# Stepwise mutation of a minibinder against an archaeal class IV adenylate cyclase

The target is a class IV adenylate cyclase from Archaea: MLEIEVKILDIDTRAVENRLLELGAQKVFDGKVCTVFYDFPDGRLSREDKTLRLRTKGSVAEFTFKRKLSTEGAKIAYEQEVCVSNYETMRTILRRLGFQELSGVEKTRTSYVLGAVHVDIDTLPGIPTFLEVEAPDQSTLESIVVLLGFTMRDAKPWTGKEVRDHYNRQKPYGPSGTVRE

The starting minibinder is: NERQKLIMAQINAAMYLIKKGDDEGIERLVALAKNEKNKFLLIIIRGTFEYAGRPFPFQEELEKLQ

Modelled complex:
């Protein structure tokens, strides 16, 4: 499935949620999302613009492959996702296949839908609340970004890792959460 | 805007059918879009046609809206 998305950093959550509700968006998730990323020890997937992750959303475990295709204005990616019946068994399978488990990411997410458009509001420790806006085409993406009160200059064609790396580079020296892809 | 919210709910219901491979979802979107004058709603409906891999039949009507 082809996905086109952007991130919009450091948002006013209540203002954005009010706009989503005015547009008629339906809330479809609100809770913790715990994600673990996988790669070979030599970083092969990352070098090929691929992401492999296993995550939980409440009681549901999801296994996802993504391949980034373009980042001109928006992140365009191929994505395939399945639910898995047993999270720990899937972790064991990945380890036995030679994948290295990277540092996990825990976030709070609130998700809204507007037809084929998905808008996620994400909060992670040490990272200001940000949006992910995903649309089936560029024109729809741009329209939603504007209707939510932003411009495409606010929109970053970034992966989740790039968001985390951006804020990690700004942290002072000392104890803080470490965020890995 | 209660009308917009009701139409959005119908769009989301049509999306559910499309995700299950039920062509009734497309037929519902055509009906919702046919005489719709709200540009935002037409943009959202066009996006659902793009998701479904189907050509949007009201592009000229959409382009005439402000």
């Amino acid at each position: 499935m082809l996905e086109i998305e952007v991130k919009i950093l450091d948002i006013d959550t209540r203002a954005v949620e009010n706009r989503l509700l005015e547009l008629g968006a339906q809330k479809v998730f609100d809770g913790k999302v715990c994600t673990v990323f996988y790669d070979f020890p030599d970083g092969r997937l990352s070098r090929e613009d691929k992401t492999l992750r296993l995550r939980t959303k409440g009681s549901v475990a999801e296994f996802t492959f993504k391949r980034k295709l373009s980042t001109e204005g928006a992140k365009i990616a191929y994505e395939q996702e399945v639910c898995v019946s047993n999270y720990e068994t899937m972790r064991t399978i990945l380890r036995r296949l030679g994948f290295q488990e990277l540092s996990g990411v825990e976030k709070t997410r609130t998700s809204y839908v507007l037809g084929a458009v998905h808008v996620d509001i994400d909060t992670l420790p040490g990272i200001p609340t940000f949006l992910e806006v995903e649309a089936p085409d560029q024109s729809t993406l741009e329209s939603i970004v504007v209707l939510l009160g932003f411009t495409m200059r606010d929109a970053k064609p970034w992966t989740g890792k790039e968001v985390r790396d951006h804020y990690n580079r700004q942290k002072p020296y000392g104890p803080s959460g470490t965020v890995r892809e | 805007n209660e009308r917009q919210k009701l139409i959005m709910a119908q769009i989301n219901a049509a999306m559910y059918l499309i995700k299950k491979g039920d062509d009734e979802g497309i037929e519902r979107l055509v009906a919702l879009a046919k005489n719709e004058k709200n540009k935002f709603l037409l943009i959202i409906i066009r996006g659902t046609f793009e998701y479904a891999g189907r050509p949007f039949p009201f592009q000229e009507e959409l382009e005439k809206l402000q």

All structures and outcomes described here are computed predictions, unverified by measurement.

## Step 1: I18V

I18V is expected to strengthen the complex with the target. Binder position 18 lies in helix 1, and neither isoleucine nor the smaller valine makes a lasting contact with the target, so the contacts do not explain the gain. The variant becomes the parent, meaning the best design so far, on which the next step builds.

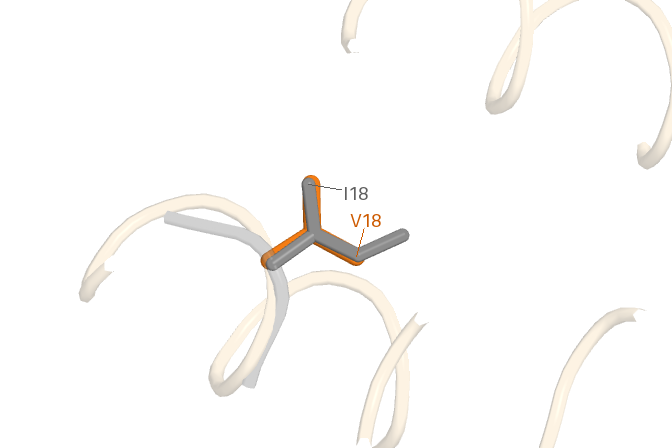
I18V, with the old side chain gray and the new one orange; target residues, blue in the close-ups, are too distant to appear here. Dashes in these pictures mark polar contacts in a single prediction; the text follows the consensus of the predictions, so the two can differ.

## Step 2: T48S

The predicted affinity of the T48S variant rises above that of the parent. In binder helix 3, Thr48 rests against Gly115 in a target loop, whereas Ser48 only grazes Gly115 and Ala116. Serine keeps the hydroxyl and sheds a methyl group, which suggests that a small polar side chain suits the space beside this loop. T48S is carried forward with I18V.

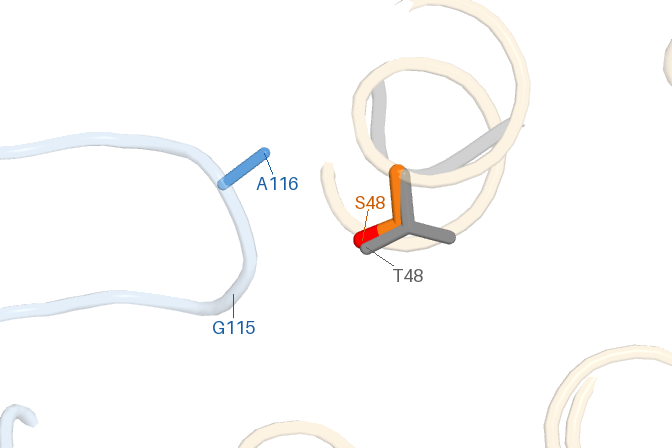
T48S beside target Gly115 and Ala116.

## Step 3: S48V

Against the parent, S48V is predicted to be far worse. The binder adopts a different pose, in which Val48 has left target Gly115 and Ala116 and lightly brushes target Leu2. Valine restores the branching of threonine without its hydroxyl, a combination that may fit poorly against the loop. Ser48 stays.

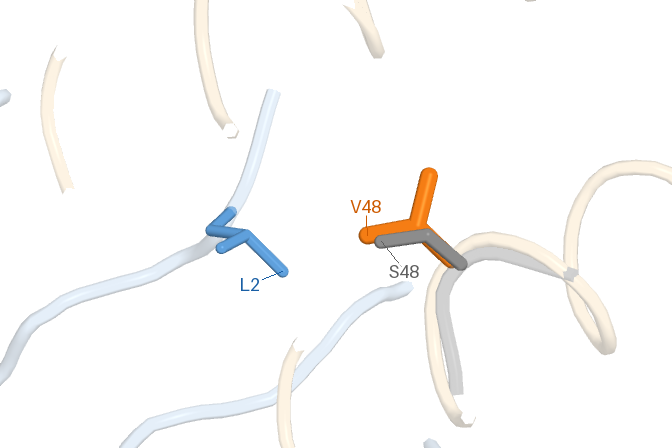
S48V near target Leu2, with the parent binder laid onto the variant's pose.

## Step 4: K5E

K5E is expected to weaken the complex. Lys5, in binder helix 1, lies against target Glu22 and Gly24, while Glu5 makes only glancing contact with Leu21 and Gly24. The shorter side chain and its negative charge probably make a poorer neighbour for the acidic Glu22. The parent keeps Lys5.

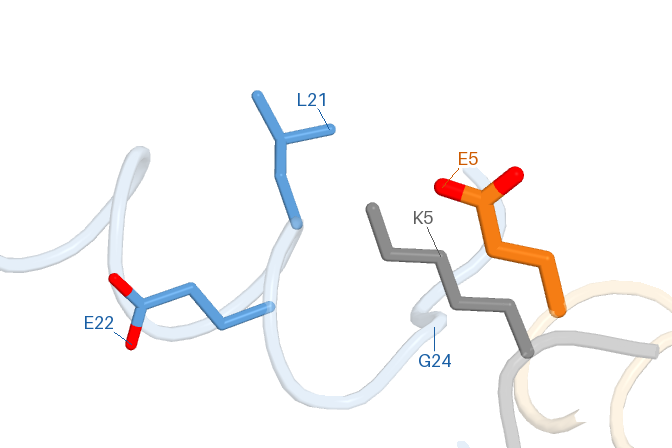
K5E with target Leu21, Glu22 and Gly24.

## Step 5: K19M+Y51F

The modelled affinity of K19M+Y51F sinks far below that of the parent. In the parent, Lys19 of helix 1 forms a hydrogen bond with target His118, and Tyr51 of helix 3 sits against target Met1 and Ala116. The variant cannot be placed reliably on the target. Each mutation removes a polar group, but their effects cannot be separated, and neither is kept.

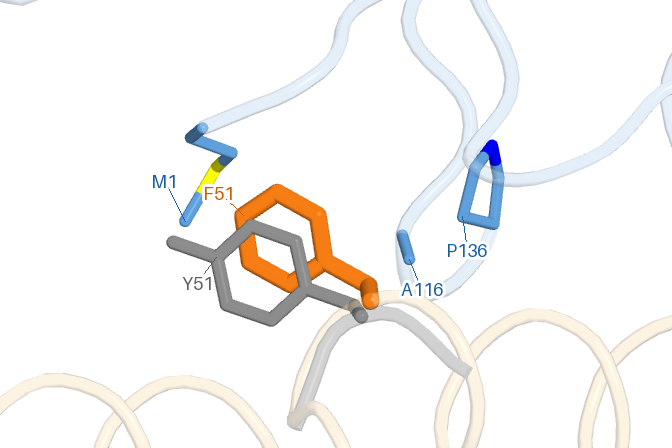
Y51F, laid onto the parent's pose, with target Met1, Ala116 and Pro136.

## Step 6: I11F

Relative to the parent, I11F is computed to be far worse. Ile11 of binder helix 1 scarcely reaches target Gly115, whereas Phe11 presses against both Leu114 and Gly115. Its neighbours rearrange: binder Met8 trades target Leu114 for Leu23, and binder Lys5 loses Glu22 and Gly24. Binder Asn12 gains a hydrogen bond to the Gly24 backbone and a contact with Gln26.

The ring appears to win its contacts by displacing more useful ones, a common risk when a large side chain enters an existing interface. Ile11 is retained.

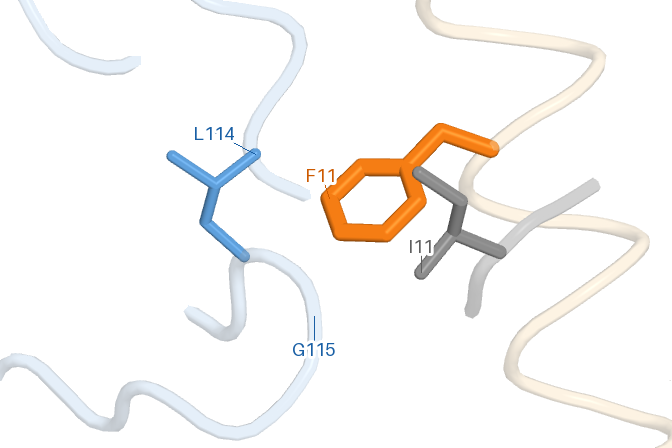
I11F against target Leu114 and Gly115.

## Step 7: M8L+I43A

M8L+I43A is expected to loosen the complex. In binder helix 1, Leu8 preserves the contacts of methionine with target Gly24 and Leu114. In helix 3, Ile43 lies against target Ser143, but Ala43 only skims Thr140.

Elsewhere, binder Gln4 and Asn12 gain hydrogen bonds to the target's Leu23 backbone and Gln26, respectively, and binder Arg46 gains a salt bridge with Asp137. Binder Lys5, however, loses Glu22, and Ile44 loses Ile144. The lost packing may outweigh the new polar contacts, although neither mutation can be blamed alone. Both are dropped.

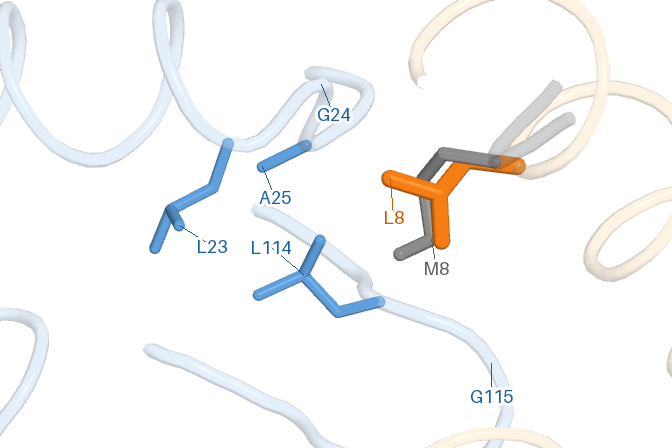
M8L among target Leu23, Gly24, Ala25, Leu114 and Gly115.

## Step 8: S48A

The predicted affinity of the S48A variant falls far below that of the parent. Binder Ser48 lightly touches target Gly115 and Ala116, and alanine keeps only the faint contact with Ala116. So small a shift hardly explains so large a loss. Since alanine and valine both lack the hydroxyl that serine and threonine share, that group probably matters, even though no hydrogen bond to the target is evident. Ser48 remains.

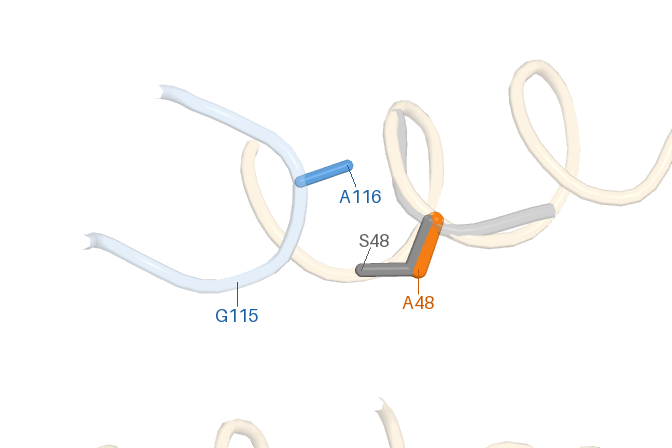
S48A beside target Gly115 and Ala116.

## Step 9: N12K

Compared with the parent, N12K is predicted to be far worse. Asn12 of binder helix 1 forms a hydrogen bond with the backbone of target Gly115, and with lysine in its place the model finds no dependable pose. A short, neutral amide may meet this backbone at a distance and angle that a long, charged side chain cannot match. The parent keeps Asn12.

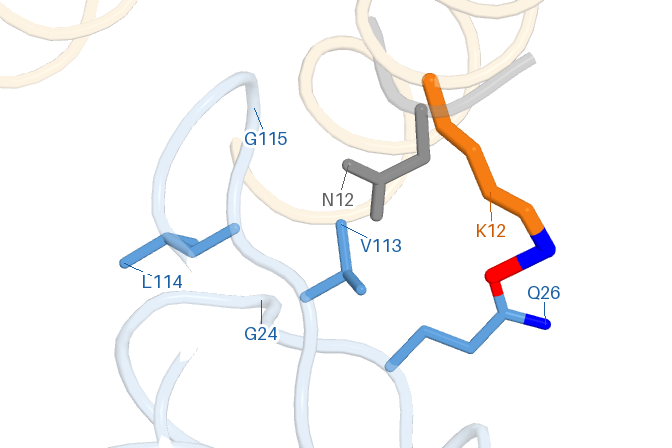
N12K with target Gly24, Gln26, Val113, Leu114 and Gly115.

## Step 10: K5E+S48V

K5E+S48V is expected to weaken the complex greatly. In the parent, Lys5 meets target Glu22 and Gly24, and Ser48 grazes Gly115 and Ala116. The variant's placement is too uncertain to assign new contacts. Each mutation is unfavorable alone, and combining them rescues neither, so the parent stands.

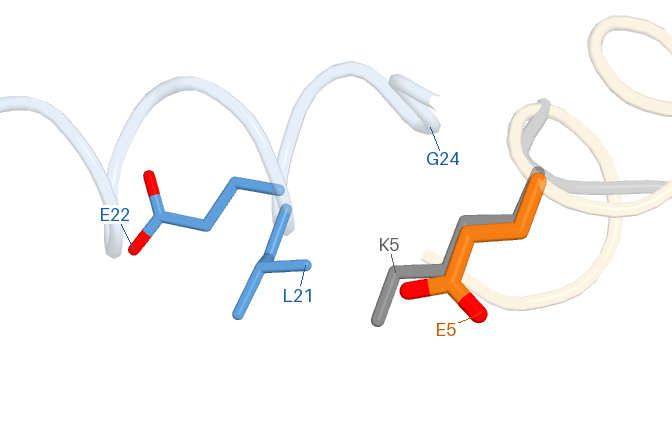
K5E, laid onto the parent's pose, with target Leu21, Glu22 and Gly24.

## Step 11: N12E+I43S

The computed affinity of N12E+I43S drops far below that of the parent. The mutations replace binder Asn12, which bonds to the target's Gly115 backbone, and binder Ile43, which leans on Ser143. No convincing pose emerges. Unlike asparagine, a charged glutamate side chain cannot donate a hydrogen bond, but the loss of bulk at position 43 may also contribute. Neither mutation is kept.

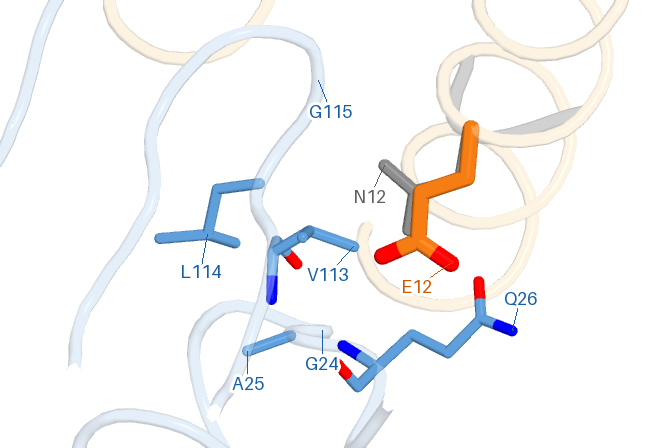
N12E, laid onto the parent's pose, near target Gly24, Gln26, Leu114 and Gly115.

## Step 12: N12L+M15F

Set against the parent, N12L+M15F is predicted to be far worse. In the parent's helix 1, Asn12 bonds to the target's Gly115 backbone while Met15 covers Gly115 and Ala116. The variant has no trustworthy placement. The leucine side chain cannot form that bond, and phenylalanine may crowd the loop, so either could be responsible. Both are discarded.

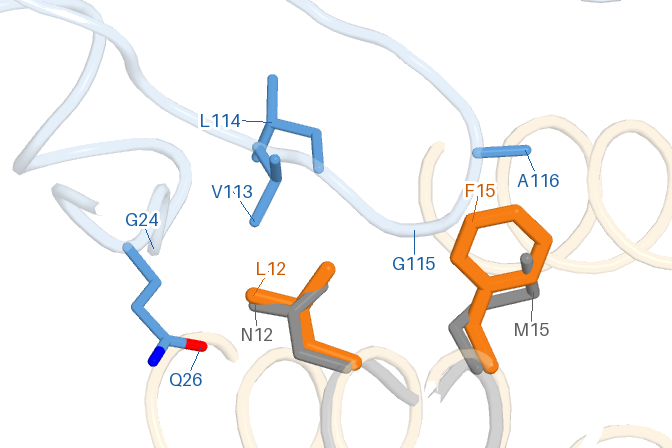
N12L+M15F, laid onto the parent's pose, near target Gly24, Gln26, Leu114, Gly115 and Ala116.

## Step 13: N1G

N1G is expected to leave the strength of the complex essentially unchanged. Asn1, in the loop at the binder's N terminus, just brushes target Glu22, and glycine makes no persistent contact. This peripheral touch probably contributes little. The mutation is not carried forward.

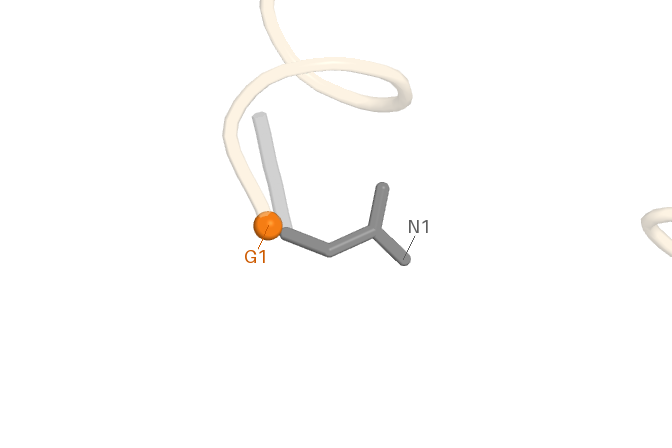
N1G, with no target residue near enough to be drawn.

## Step 14: M15A+E50V

The predicted affinity of M15A+E50V climbs above that of the parent. In binder helix 1, Ala15 keeps the contact of methionine with target Gly115 but gives up Ala116. In helix 3, Val50 lies against target Pro136 and Asp137, as Glu50 does in the parent. Other contacts disappear: binder Lys5 with Gly24, Tyr51 with Ala116, and the hydrogen bond from Lys19 to His118.

Valine removes a negative charge that sits close to Asp137 in the starting design, and it offers the proline ring a nonpolar partner. Alanine may give the target loop more room. Either could explain the gain, as neither is tested alone. Both mutations enter the parent.

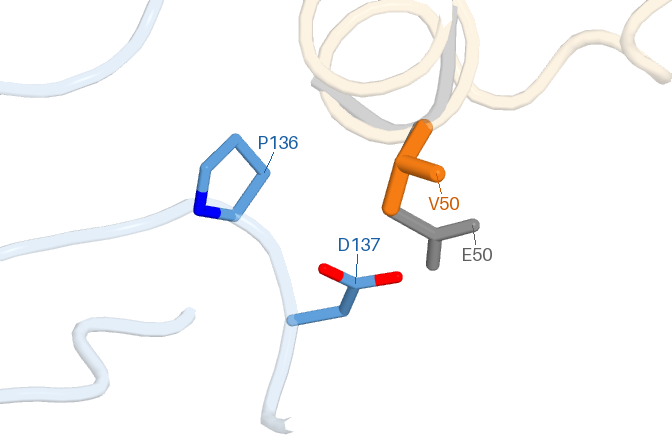
E50V against target Pro136 and Asp137.

## Step 15: G47S

Against the new parent, G47S is computed to be about equivalent. Gly47 of binder helix 3 has marginal contacts with target Ala116, Pro136 and Thr140, while Ser47 settles more fully against Pro136 and Thr140. There seems to be room for a small side chain, but no clear benefit in adding this one. Gly47 stays.

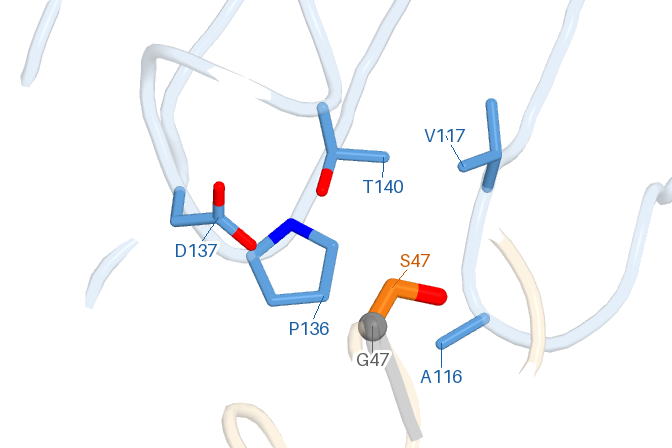
G47S with target Ala116, Val117, Pro136, Asp137 and Thr140.

## Step 16: I11Q+I43S

I11Q+I43S is expected to weaken the complex severely. Binder Gln11, like isoleucine, hardly reaches target Gly115, and Ser43 replaces packing against target Ser143 with a hydrogen bond to it. Binder Phe40 leaves target Leu23 and picks up Ser143 and Val146. Binder Arg46 loses its hydrogen bond to Ser139, and Tyr51 loses contact with Pro136.

These changes suggest that helix 3 sits differently once both isoleucines give way to polar residues, although the share of each is unknown. Neither mutation is kept.

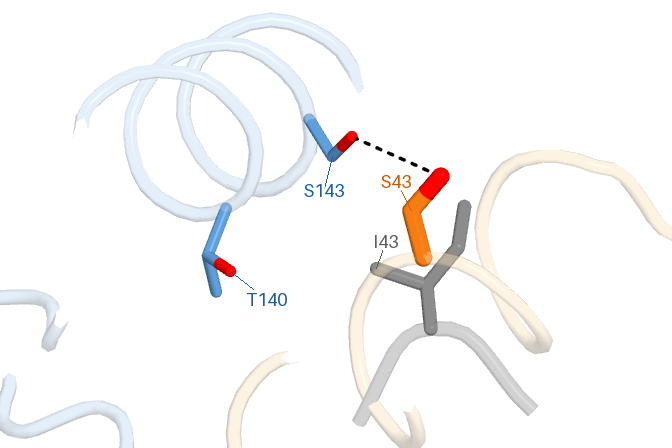
I43S with target Thr140 and Ser143.

## Step 17: I43Q+V50L

The modelled affinity of I43Q+V50L stays roughly level with that of the parent. Where binder Ile43 rests on target Ser143, Gln43 forms hydrogen bonds with Ser143 and the Ser139 backbone and lies along Thr140. Binder Leu50 keeps the contacts of valine with Pro136 and Asp137. Target Ile144 passes from binder Ile44 to Phe40, and binder Tyr51 loses Pro136.

The new hydrogen bonds may only offset the lost packing and the cost of stripping water from polar groups. The parent is unchanged.

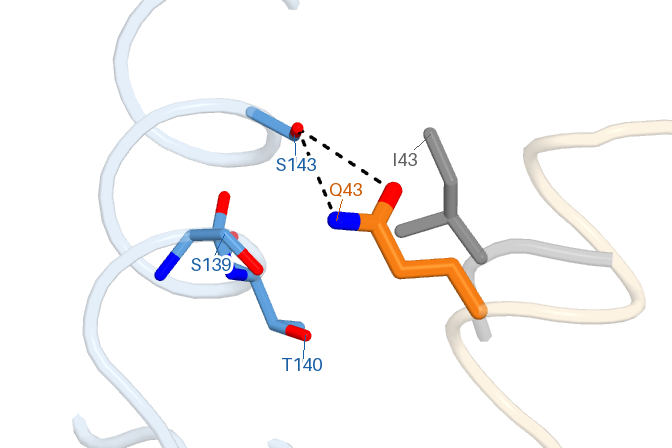
I43Q with target Ser139, Thr140 and Ser143.

## Step 18: L42A

Relative to the parent, L42A is predicted to be about the same. Position 42 belongs to binder helix 3, but neither leucine nor alanine holds a contact with the target, which is consistent with a neutral result. Leu42 is retained.

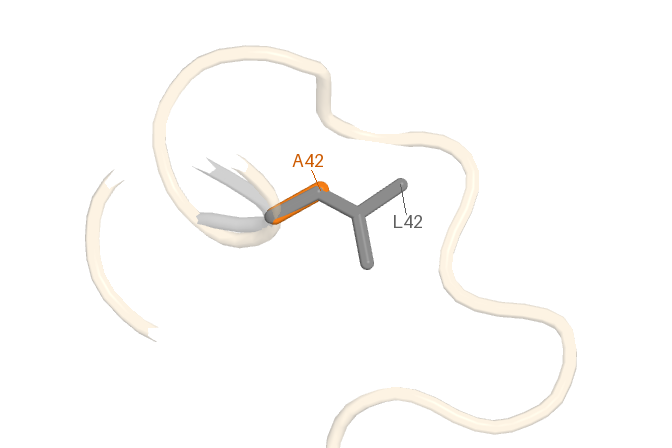
L42A, with no target residue close enough to be shown.

## The design with I18V+T48S+M15A+E50V

The best design overall comes from step 14 and is predicted to be far better than the start, with a confidently modelled interface.

Its sequence is: NERQKLIMAQINAAAYLVKKGDDEGIERLVALAKNEKNKFLLIIIRGSFVYAGRPFPFQEELEKLQ

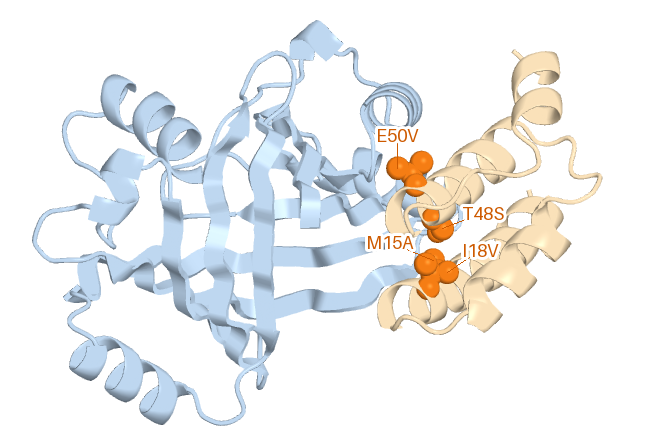
The final complex, with the target pale blue, the binder pale orange and the side chains changed by I18V+T48S+M15A+E50V as orange spheres.

## What the predictions favor against this target

The predictions favor an interface carried by binder helices 1 and 3. In helix 1, they favor a positive Lys5 beside target Glu22, a hydrophobic Met8 against Gly24 and Leu114, and the short amide of Asn12 bonded to the backbones of Gly24 and Gly115. Every variant that replaces Asn12 loses a reliable pose, although only lysine is tested alone.

Helix 3 supplies mostly nonpolar packing: binder Phe40 on target Leu23 and Leu147, Ile43 on Ser143, Ile44 on Leu114 and Ile144, and Tyr51 on Met1 and Pro136. Binder Arg46 adds a hydrogen bond to Ser139. The roles of Phe40, Ile44 and Arg46 are inferred from contacts only. Binder position 48 does best with the small, hydroxyl-bearing serine, and an uncharged Val50 by target Pro136 and Asp137 is favored together with a small Ala15 by Gly115. Binder Val18 helps without any steady target contact.

The predictions argue against glutamate at binder position 5, a bulky ring at 11, alanine or valine at 48, and the joint removal of the polar groups at 19 and 51. Variants with a short side chain at 43 also fare poorly, though always alongside another mutation. Additional contacts do not in themselves improve predicted affinity, and the favored designs keep compact side chains at 12 and 48, next to the target's Gly115 loop.